Biochemist: What surface of the target does this antibody Fv cover?

Structural biologist: It is modelled against helices and neighbouring loops of a bacterial Fis family transcriptional regulator. The structures and binding outcomes here are all computed, not measured.

Biochemist: The target sequence is: MNTQTISLELPGDILLALNESEPDFKQRLKATLAMQLYKLQKLTIGKASQLAGMPRLEFETLLSENNISISNITEEDIDSDIQKLL

The starting design is: VH: QVQLVQSGAEVKKPGSSVKVSCKASGGNFRKQLFHWVRQAPGQGLEWMGEILPATGNTDYNQRFKGRVTITADESTSTAYMELSSLRSEDTAVYYCARLRFYRGFGSTNIWGQGTLVTVSS VL: DIVMTQTPLSLSVTPGQPASISCRSSQSLEDAFGNNWLHWYLQKPGQSPQLLIYEVSYLASGVPDRFSGSGSGTDFTLKISRVEAEDVGVYYCMQSLEDPYTFGQGTKLEIK

The predicted pose of the binder on its target:
């Protein structure tokens, strides 16, 4: 899997107020973004769970907890198969 | 208080099936995973599979390939594990559990009391 | 499947002495974010497994601080600074990086 690094500058006082470790913050950041992009139909369930860094059922648990509807359409199956070739 | 209460011990003949229940009280039944783990006498722990009740979606350990079926019933807040074509090596204590390890989203580690299934002729 | 290998398989300890258990995985348990998905369970005689430590080093609720965990990648260690009688049981490491979740074969802790 090829990766790219994207850097964001955040106000320091906001980071201090969150009071959490950098790995935890990164995981929560990517999981929150993945849920939103899935909700907005910008990513398939397979790509969104990959962005979140979770197995599919763990990511579906997050979607369910945040009342985001989960689709089981054929396009998602096709995208999942394409990911296996990468 | 979140609790998982499992059905009682069973004695089964080879070739039959067993269905173990796991009733949840407290917490959100629909929106968190149920896991099933077994332990043969004097042996270690073996993960069998999981279900998300909100969707009915499952994932199974391929070692059980076609013999295990995990379901959930929202109306009774009960998860089920059915194991078919039983063999003597399926004699084990079967646990249900609600497991979550992600720090940013809360950790959960709740196990049922276990259900002994004995497979004998 | 990720194979988890524990050493030793049996450990006999005098009360008040330290204990150390090793767990080795067949592949790295580190995800793309730097988190290691390795956990430790204790199964006391006649009981269900109980979580001691999750994500290598974080104590589960109610677990005394004489338990600690360390490691990364493929090599992990559980330490008990002073073993007590209530620590008797079988210790398992477990990985949740990928399905199927897999456990080590267990380390039985006994009191001398």
């Amino acid at each position: 899997m090829n990766t790219q690094t994207i850097s964001l500058e955040l106000p320091g006082d906001i980071l201090l107020a969150l009071n959490e470790s950098e790995p935890d913050f990164k995981q929560r950041l990517k999981a929150t973004l993945a849920m939103q992009l899935y909700k907005l139909q910008k990513l398939t369930i397979g790509k969104a769970s990959q962005l979140a860094g979770m197995p599919r059922l763990e990511f579906e648990t997050l979607l369910s907890e945040n009342n985001i509807s989960i689709s089981n359409i054929t396009e998602e199956d096709i995208d999942s198969d394409i990911q296996k070739l990468l | 208080q979140v609790q998982l209460v499992q059905s009682g011990a069973e004695v089964k003949k080879p070739g039959s099936s067993v269905k173990v229940s796991c009733k949840a009280s407290g917490g959100n039944f629909r929106k968190q995973l149920f896991h099933w783990v077994r332990q043969a006498p004097g042996q270690g722990l073996e993960w069998m599979g999981e279900i998300l009740p909100a969707t009915g979606n499952t994932d199974y350990n391929q070692r059980f390939k076609g013999r295990v079926t995990i379901t959930a019933d929202e109306s009774t807040s009960t998860a089920y594990m059915e194991l078919s074509s039983l063999r003597s090596e399926d004699t084990a204590v079967y646990y249900c559990a609600r497991l979550r390890f992600y720090r940013g989203f809360g950790s959960t580690n709740i196990w049922g009391q276990g259900t002994l299934v004995t497979v004998s002729s | 499947d990720i194979v988890m290998t524990q050493t030793p398989l049996s450990l006999s300890v005098t009360p008040g002495q330290p204990a150390s258990i090793s767990c080795r995985s067949s592949q790295s348990l580190e995800d793309a974010f730097g988190n290691n998905w390795l956990h430790w369970y204790l199964q006391k005689p006649g009981q269900s497994p109980q979580l001691l430590i999750y994500e290598v080093s974080y104590l589960a609720s109610g677990v005394p601080d004489r338990f600690s965990g360390s490691g990364s990648g493929t090599d992990f260690t559980l330490k008990i600074s002073r073993v007590e009688a209530e620590d008797v049981g079988v210790y398992y490491c477990m990985q949740s990086l990928e399905d199927p979740y897999t456990f080590g074969q267990g380390t039985k802790l006994e009191i001398k």

Antibody residues carry HC or LC for the heavy or light chain, numbered sequentially along each, and unlabelled residues are the target's. What do HC p.Leu33Arg and HC p.Tyr102Phe do?

Structural biologist: Predicted affinity falls. Neither this candidate nor the start can be placed reliably on the target, so contacts cannot explain why. The start remains the reference, the best design so far, on which each candidate is built.

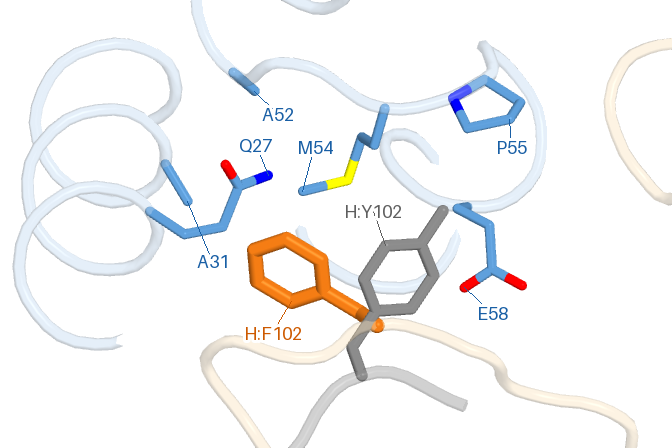
HC p.Tyr102Phe is shown near Gln27, Met54 and Glu58, with the old side chain gray, the new one orange and target residues blue. Dashes in these pictures mark polar contacts in a single prediction; some don't hold up in repeat predictions, and the text doesn't count them.

Biochemist: What about HC p.Gly104Ala, in CDR-H3?

Structural biologist: It brings a large predicted gain and becomes the reference. The antibody now adopts a credible pose, with HC Ala104 resting against Arg28 and hydrogen bonding to it through the backbone. Alanine is less flexible than glycine, so it may steady the loop in a shape that fits.

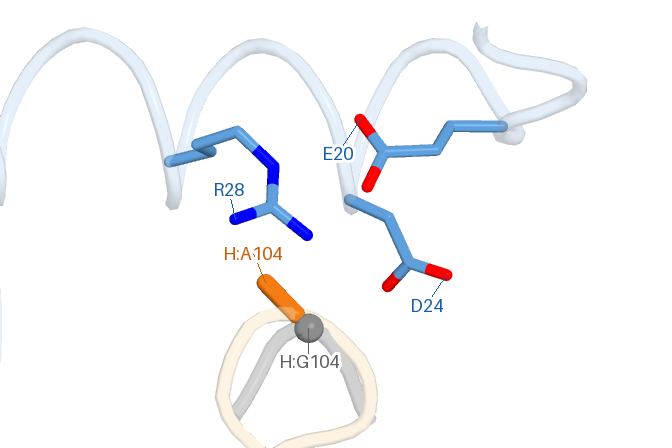
HC p.Gly104Ala is shown with Glu20, Asp24 and Arg28.

Biochemist: And HC p.Ser107Pro with LC p.Tyr58Asn?

Structural biologist: Predicted affinity is about the same, so the reference stays. Neither position, in CDR-H3 and CDR-L2 respectively, makes a consistent target contact before or after.

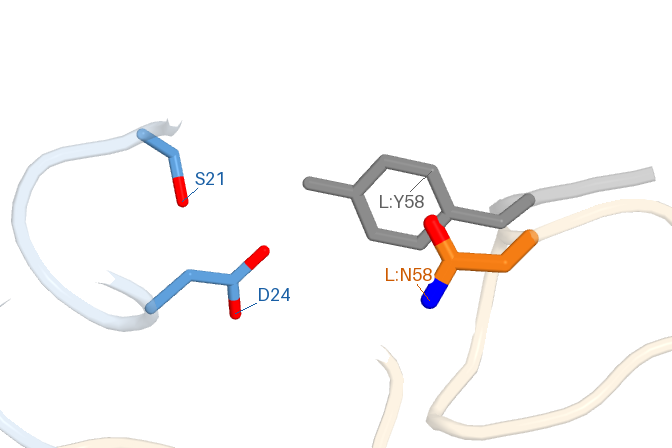
LC p.Tyr58Asn is shown with Ser21 and Asp24.

Biochemist: How do HC p.Gln32Lys and HC p.Arg103Lys fare?

Structural biologist: The predicted effect is neutral, and neither is kept. In CDR-H1, HC Lys32 replaces a hydrogen bond to Glu65 with packing and a salt bridge. In CDR-H3, HC Lys103 still lies against Asp24 but loses arginine's salt bridge, while LC Tyr58 gains a hydrogen bond to that aspartate. These changes may cancel.

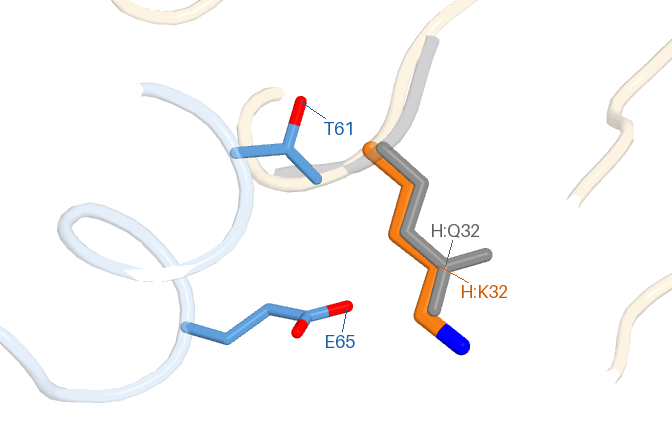
HC p.Gln32Lys is shown with Thr61 and Glu65.

Biochemist: What happens with HC p.Ala54Leu and LC p.Gly34Val?

Structural biologist: The modelled interface deteriorates. HC Leu54, in CDR-H2, presses against Ser64, which alanine only grazes, but LC Val34, in CDR-L1, loses glycine's faint contact with Pro23. Although HC Ala104 gains packing with Gln27, LC Phe33 loses it with Gln27 and Ala52, as does HC Lys31 with Glu65. Either bulkier residue might displace its neighbours.

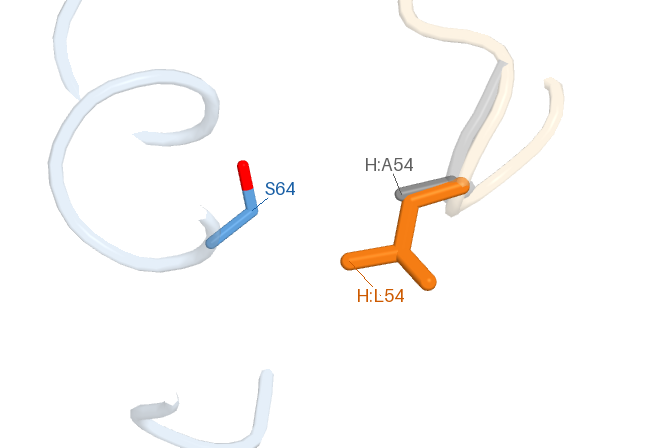
HC p.Ala54Leu is shown with Ser64.

Biochemist: And HC p.Tyr102Asn together with HC p.Phe105Trp?

Structural biologist: Predicted affinity falls sharply, and no reliable pose remains. In the reference, HC Tyr102 lies against Gln27, Met54 and Glu58, while HC Phe105 nestles among Gln27, Arg28, Ala31, Met54 and Leu62. These CDR-H3 rings probably form the core of the interface, though the double mutation cannot show which matters more.

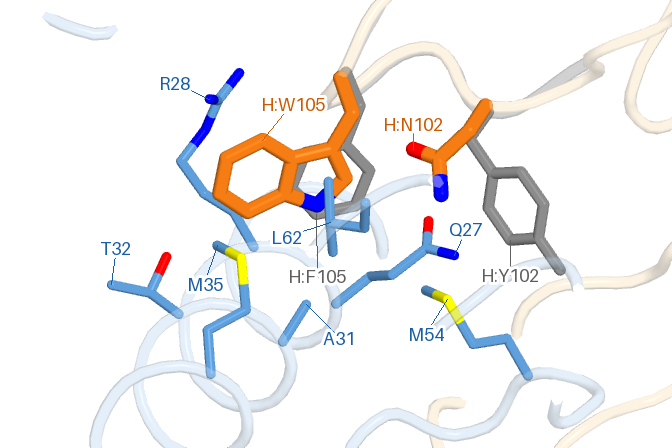
HC p.Phe105Trp and HC p.Tyr102Asn are shown with Gln27, Arg28, Ala31, Met54 and Leu62.

Biochemist: What if HC p.Arg103Lys is paired with LC p.Asn35Ile?

Structural biologist: That candidate is a better predicted binder, and both mutations carry forward. In CDR-L1, LC Ile35 packs against Pro23, Asp24 and Gln27, which asparagine only brushes. HC Lys103 gives up the salt bridge but touches Glu20 as well as Asp24. LC Tyr58 adds packing and a hydrogen bond with Asp24, and HC Gln32 settles against Glu65. Isoleucine plausibly suits the nonpolar proline ring, but its contribution is not isolated.

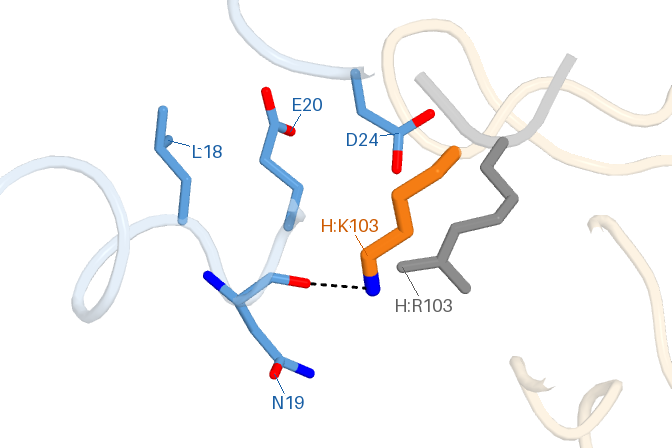
HC p.Arg103Lys is shown with Glu20 and Asp24.

Biochemist: How about HC p.Ala104Asp with HC p.Phe105Trp?

Structural biologist: The result is a predicted loss. HC Asp104 forms a salt bridge with Arg28, but lacks the backbone hydrogen bond and sits near the similarly charged Glu20. HC Trp105 keeps phenylalanine's packing, reaches Met35 and hydrogen bonds to Gln27. Elsewhere, HC Arg100 gains a salt bridge with Glu58, but LC Tyr101 loses its hydrogen bond there and HC Gln32 lets go of Glu65. Repulsion or the larger ring may cost more than the new contacts return.

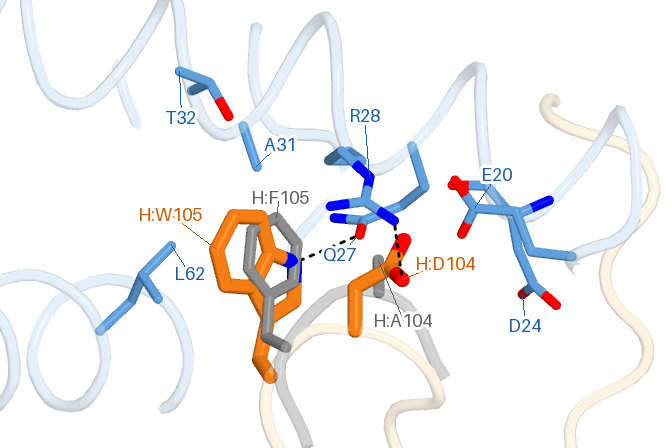
HC p.Phe105Trp and HC p.Ala104Asp are shown with Glu20, Gln27, Arg28 and Leu62.

Biochemist: What comes of HC p.Asn57Ser and LC p.Ala32Gln?

Structural biologist: Predicted affinity holds level, and the reference stands. In CDR-H2, HC Ser57 preserves asparagine's hydrogen bond to Glu60 and adds packing with Leu57. In CDR-L1, LC Gln32 hydrogen bonds to Lys30, where alanine has no lasting contact. The added contacts bring no evident benefit.

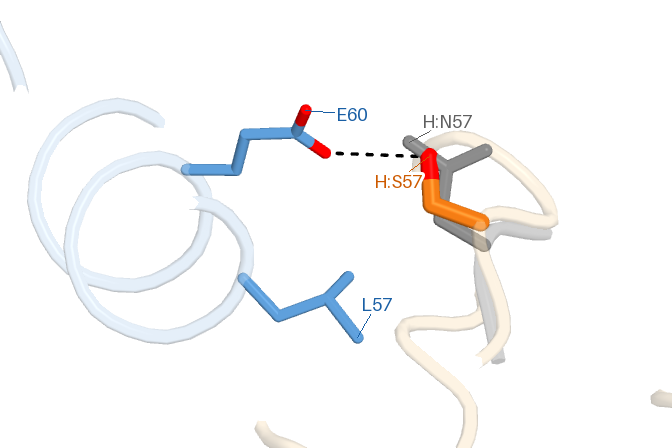
HC p.Asn57Ser is shown with Leu57 and Glu60.

Biochemist: And HC p.Ala54Val alone?

Structural biologist: The modelled interface is essentially unchanged, so the mutation is not kept. Valine, like alanine, only skims Ser64.

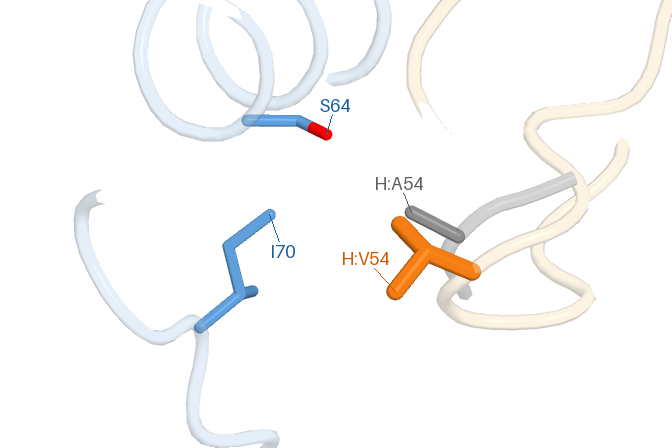
HC p.Ala54Val is shown with Ser64 and Ile70.

Biochemist: What about combining HC p.Ala54Val, LC p.Ala32Gln and LC p.Tyr101Pro?

Structural biologist: Predicted affinity rises, and all three enter the reference. HC Val54 still skims Ser64, and LC Gln32 gains the hydrogen bond to Lys30. In CDR-L3, LC Pro101 gives up tyrosine's hydrogen bond to Glu58, while HC Leu33 now packs against that glutamate. HC Gln32 loses its packing with Glu65. The first two mutations also appear in neutral candidates, so proline or the combination may be responsible, but the contacts do not settle it.

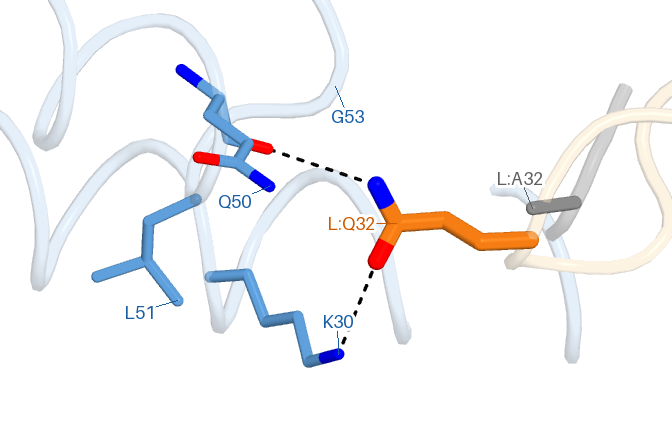
LC p.Ala32Gln is shown with Lys30, Gln50, Leu51 and Gly53.

Biochemist: What does HC p.Asn57Leu do?

Structural biologist: It makes a far poorer predicted binder. The hydrogen bond to Glu60 disappears, leaving only glancing contacts with Arg56, Leu57 and Glu60. Leucine is close to asparagine in size, but its side chain cannot donate a hydrogen bond, which suggests this carboxylate needs a polar partner.

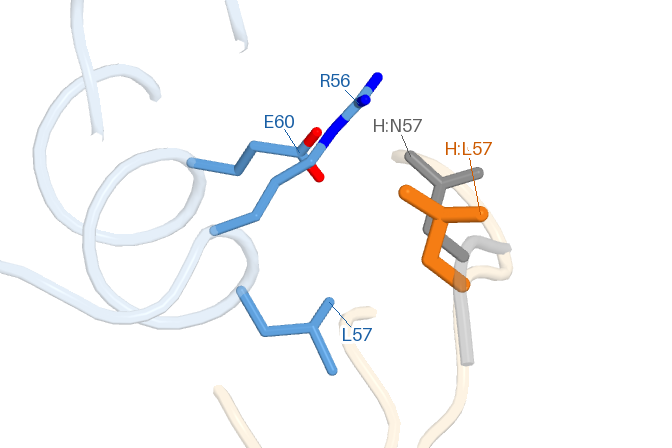
HC p.Asn57Leu is shown with Arg56, Leu57 and Glu60.

Biochemist: And HC p.Lys103Arg with LC p.Glu55Arg?

Structural biologist: The modelled interface improves, making this the reference. In CDR-L2, LC Glu55 puts a negative charge beside Asp24, whereas LC Arg55 forms a salt bridge with it. The restored HC Arg103 hardly reaches Asp24, where lysine packs. HC Lys31 gains a hydrogen bond to the Ser64 backbone, and HC Glu50 no longer crowds the negative Glu58, although LC Trp37 loses packing with Gln27 and LC Tyr58 its hydrogen bond to Asp24. Turning repulsion into attraction is a plausible explanation, but the two mutations are not separated.

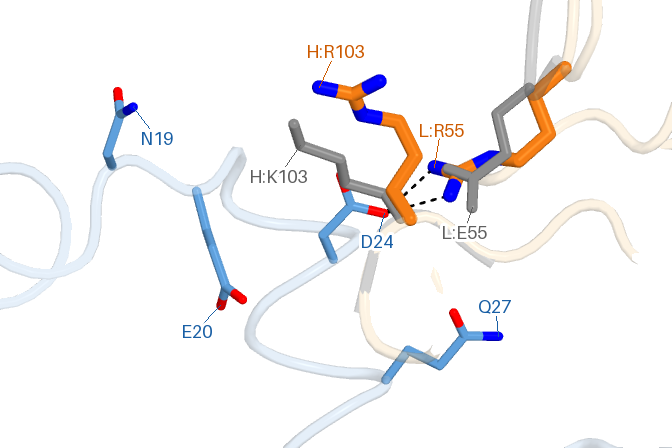
HC p.Lys103Arg and LC p.Glu55Arg are shown with Glu20, Asp24 and Gln27.

Biochemist: How does LC p.Phe33Met compare?

Structural biologist: Its predicted effect is neutral, so phenylalanine stays. Methionine keeps the packing against Lys26, Gln27 and Lys30 but not Ala52, and LC Gln32 loses its hydrogen bond to Lys30. A sizeable nonpolar side chain seems sufficient here.

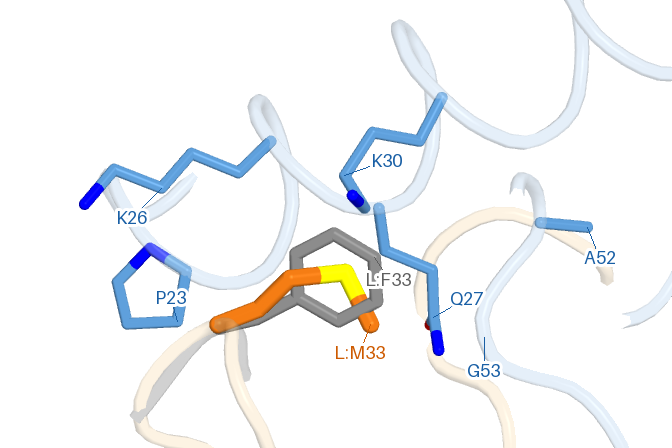
LC p.Phe33Met is shown with Lys26, Gln27, Lys30 and Ala52.

Biochemist: What about HC p.Asn57Ser by itself?

Structural biologist: Predicted affinity hardly moves, and asparagine remains. Serine packs against Leu57 instead of Glu60 but retains the hydrogen bond to Glu60. Set beside the leucine result, this suggests the bond matters more than the exact shape.

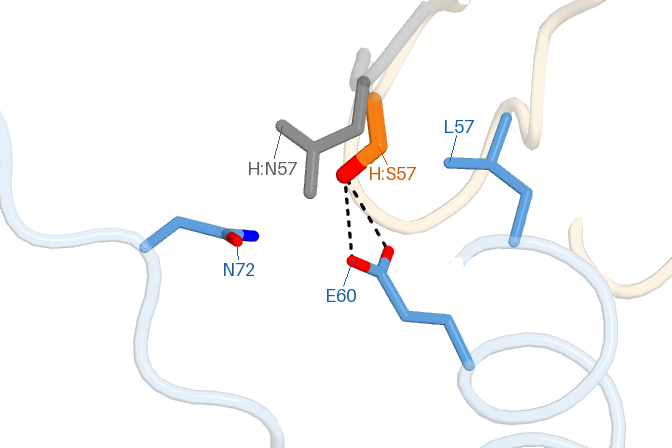
HC p.Asn57Ser is shown with Leu57, Glu60 and Asn72.

Biochemist: And LC p.Ile35Asn with LC p.Val56Ala?

Structural biologist: The predicted effect is negative, so neither is kept. LC Asn35 only brushes Pro23, Asp24 and Gln27, whereas isoleucine sits snugly against Pro23 and Gln27. LC position 56 has no persistent target contact either way, and HC Arg103 gains packing with Asp24. Losing isoleucine's packing may explain the result, though an indirect effect of LC Ala56 is possible.

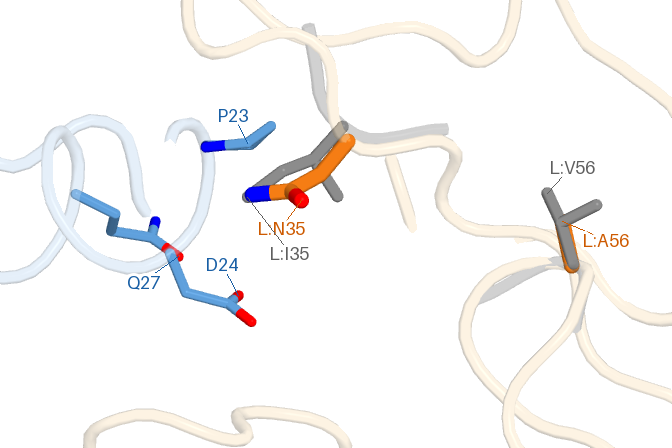
LC p.Ile35Asn and LC p.Val56Ala are shown with Pro23, Asp24 and Gln27.

Biochemist: Which design is best overall?

Structural biologist: The current reference, with HC p.Ala54Val, HC p.Gly104Ala, LC p.Ala32Gln, LC p.Asn35Ile, LC p.Glu55Arg and LC p.Tyr101Pro. It is a far better predicted binder than the start, with an interface modelled at moderate confidence.

Its sequence is: VH: QVQLVQSGAEVKKPGSSVKVSCKASGGNFRKQLFHWVRQAPGQGLEWMGEILPVTGNTDYNQRFKGRVTITADESTSTAYMELSSLRSEDTAVYYCARLRFYRAFGSTNIWGQGTLVTVSS VL: DIVMTQTPLSLSVTPGQPASISCRSSQSLEDQFGINWLHWYLQKPGQSPQLLIYRVSYLASGVPDRFSGSGSGTDFTLKISRVEAEDVGVYYCMQSLEDPPTFGQGTKLEIK

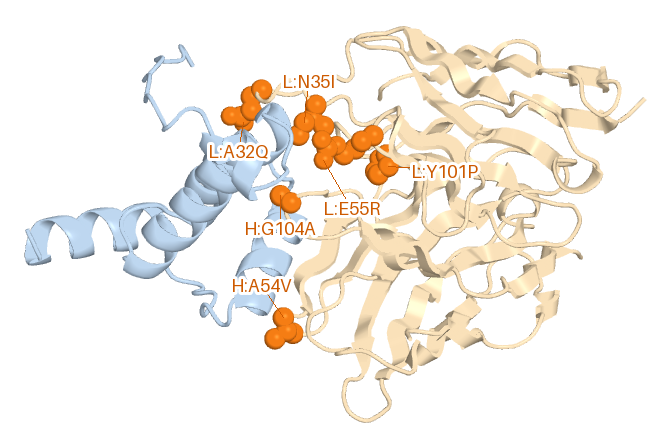
The whole final complex is shown with the target pale blue, the binder pale orange and side chains that differ from the start as orange spheres.

Biochemist: So what does this target want from a binder?

Structural biologist: The predictions favor aromatic HC Tyr102 and HC Phe105 over the patch around Gln27 and Met54, with small, uncharged HC Ala104 against Arg28. Nonpolar side chains extend that packing: isoleucine at LC 35, and phenylalanine or methionine at LC 33. The acidic residues are best met by polar or positive partners, namely asparagine or serine at HC 57 for Glu60, LC Arg55 for Asp24, and HC Arg100 for Glu58 and Glu65.

They argue most clearly against glycine at HC 104 and leucine at HC 57. Paired mutations also suggest avoiding acidic side chains near Glu20 or Asp24, and leaving the two central rings as they are.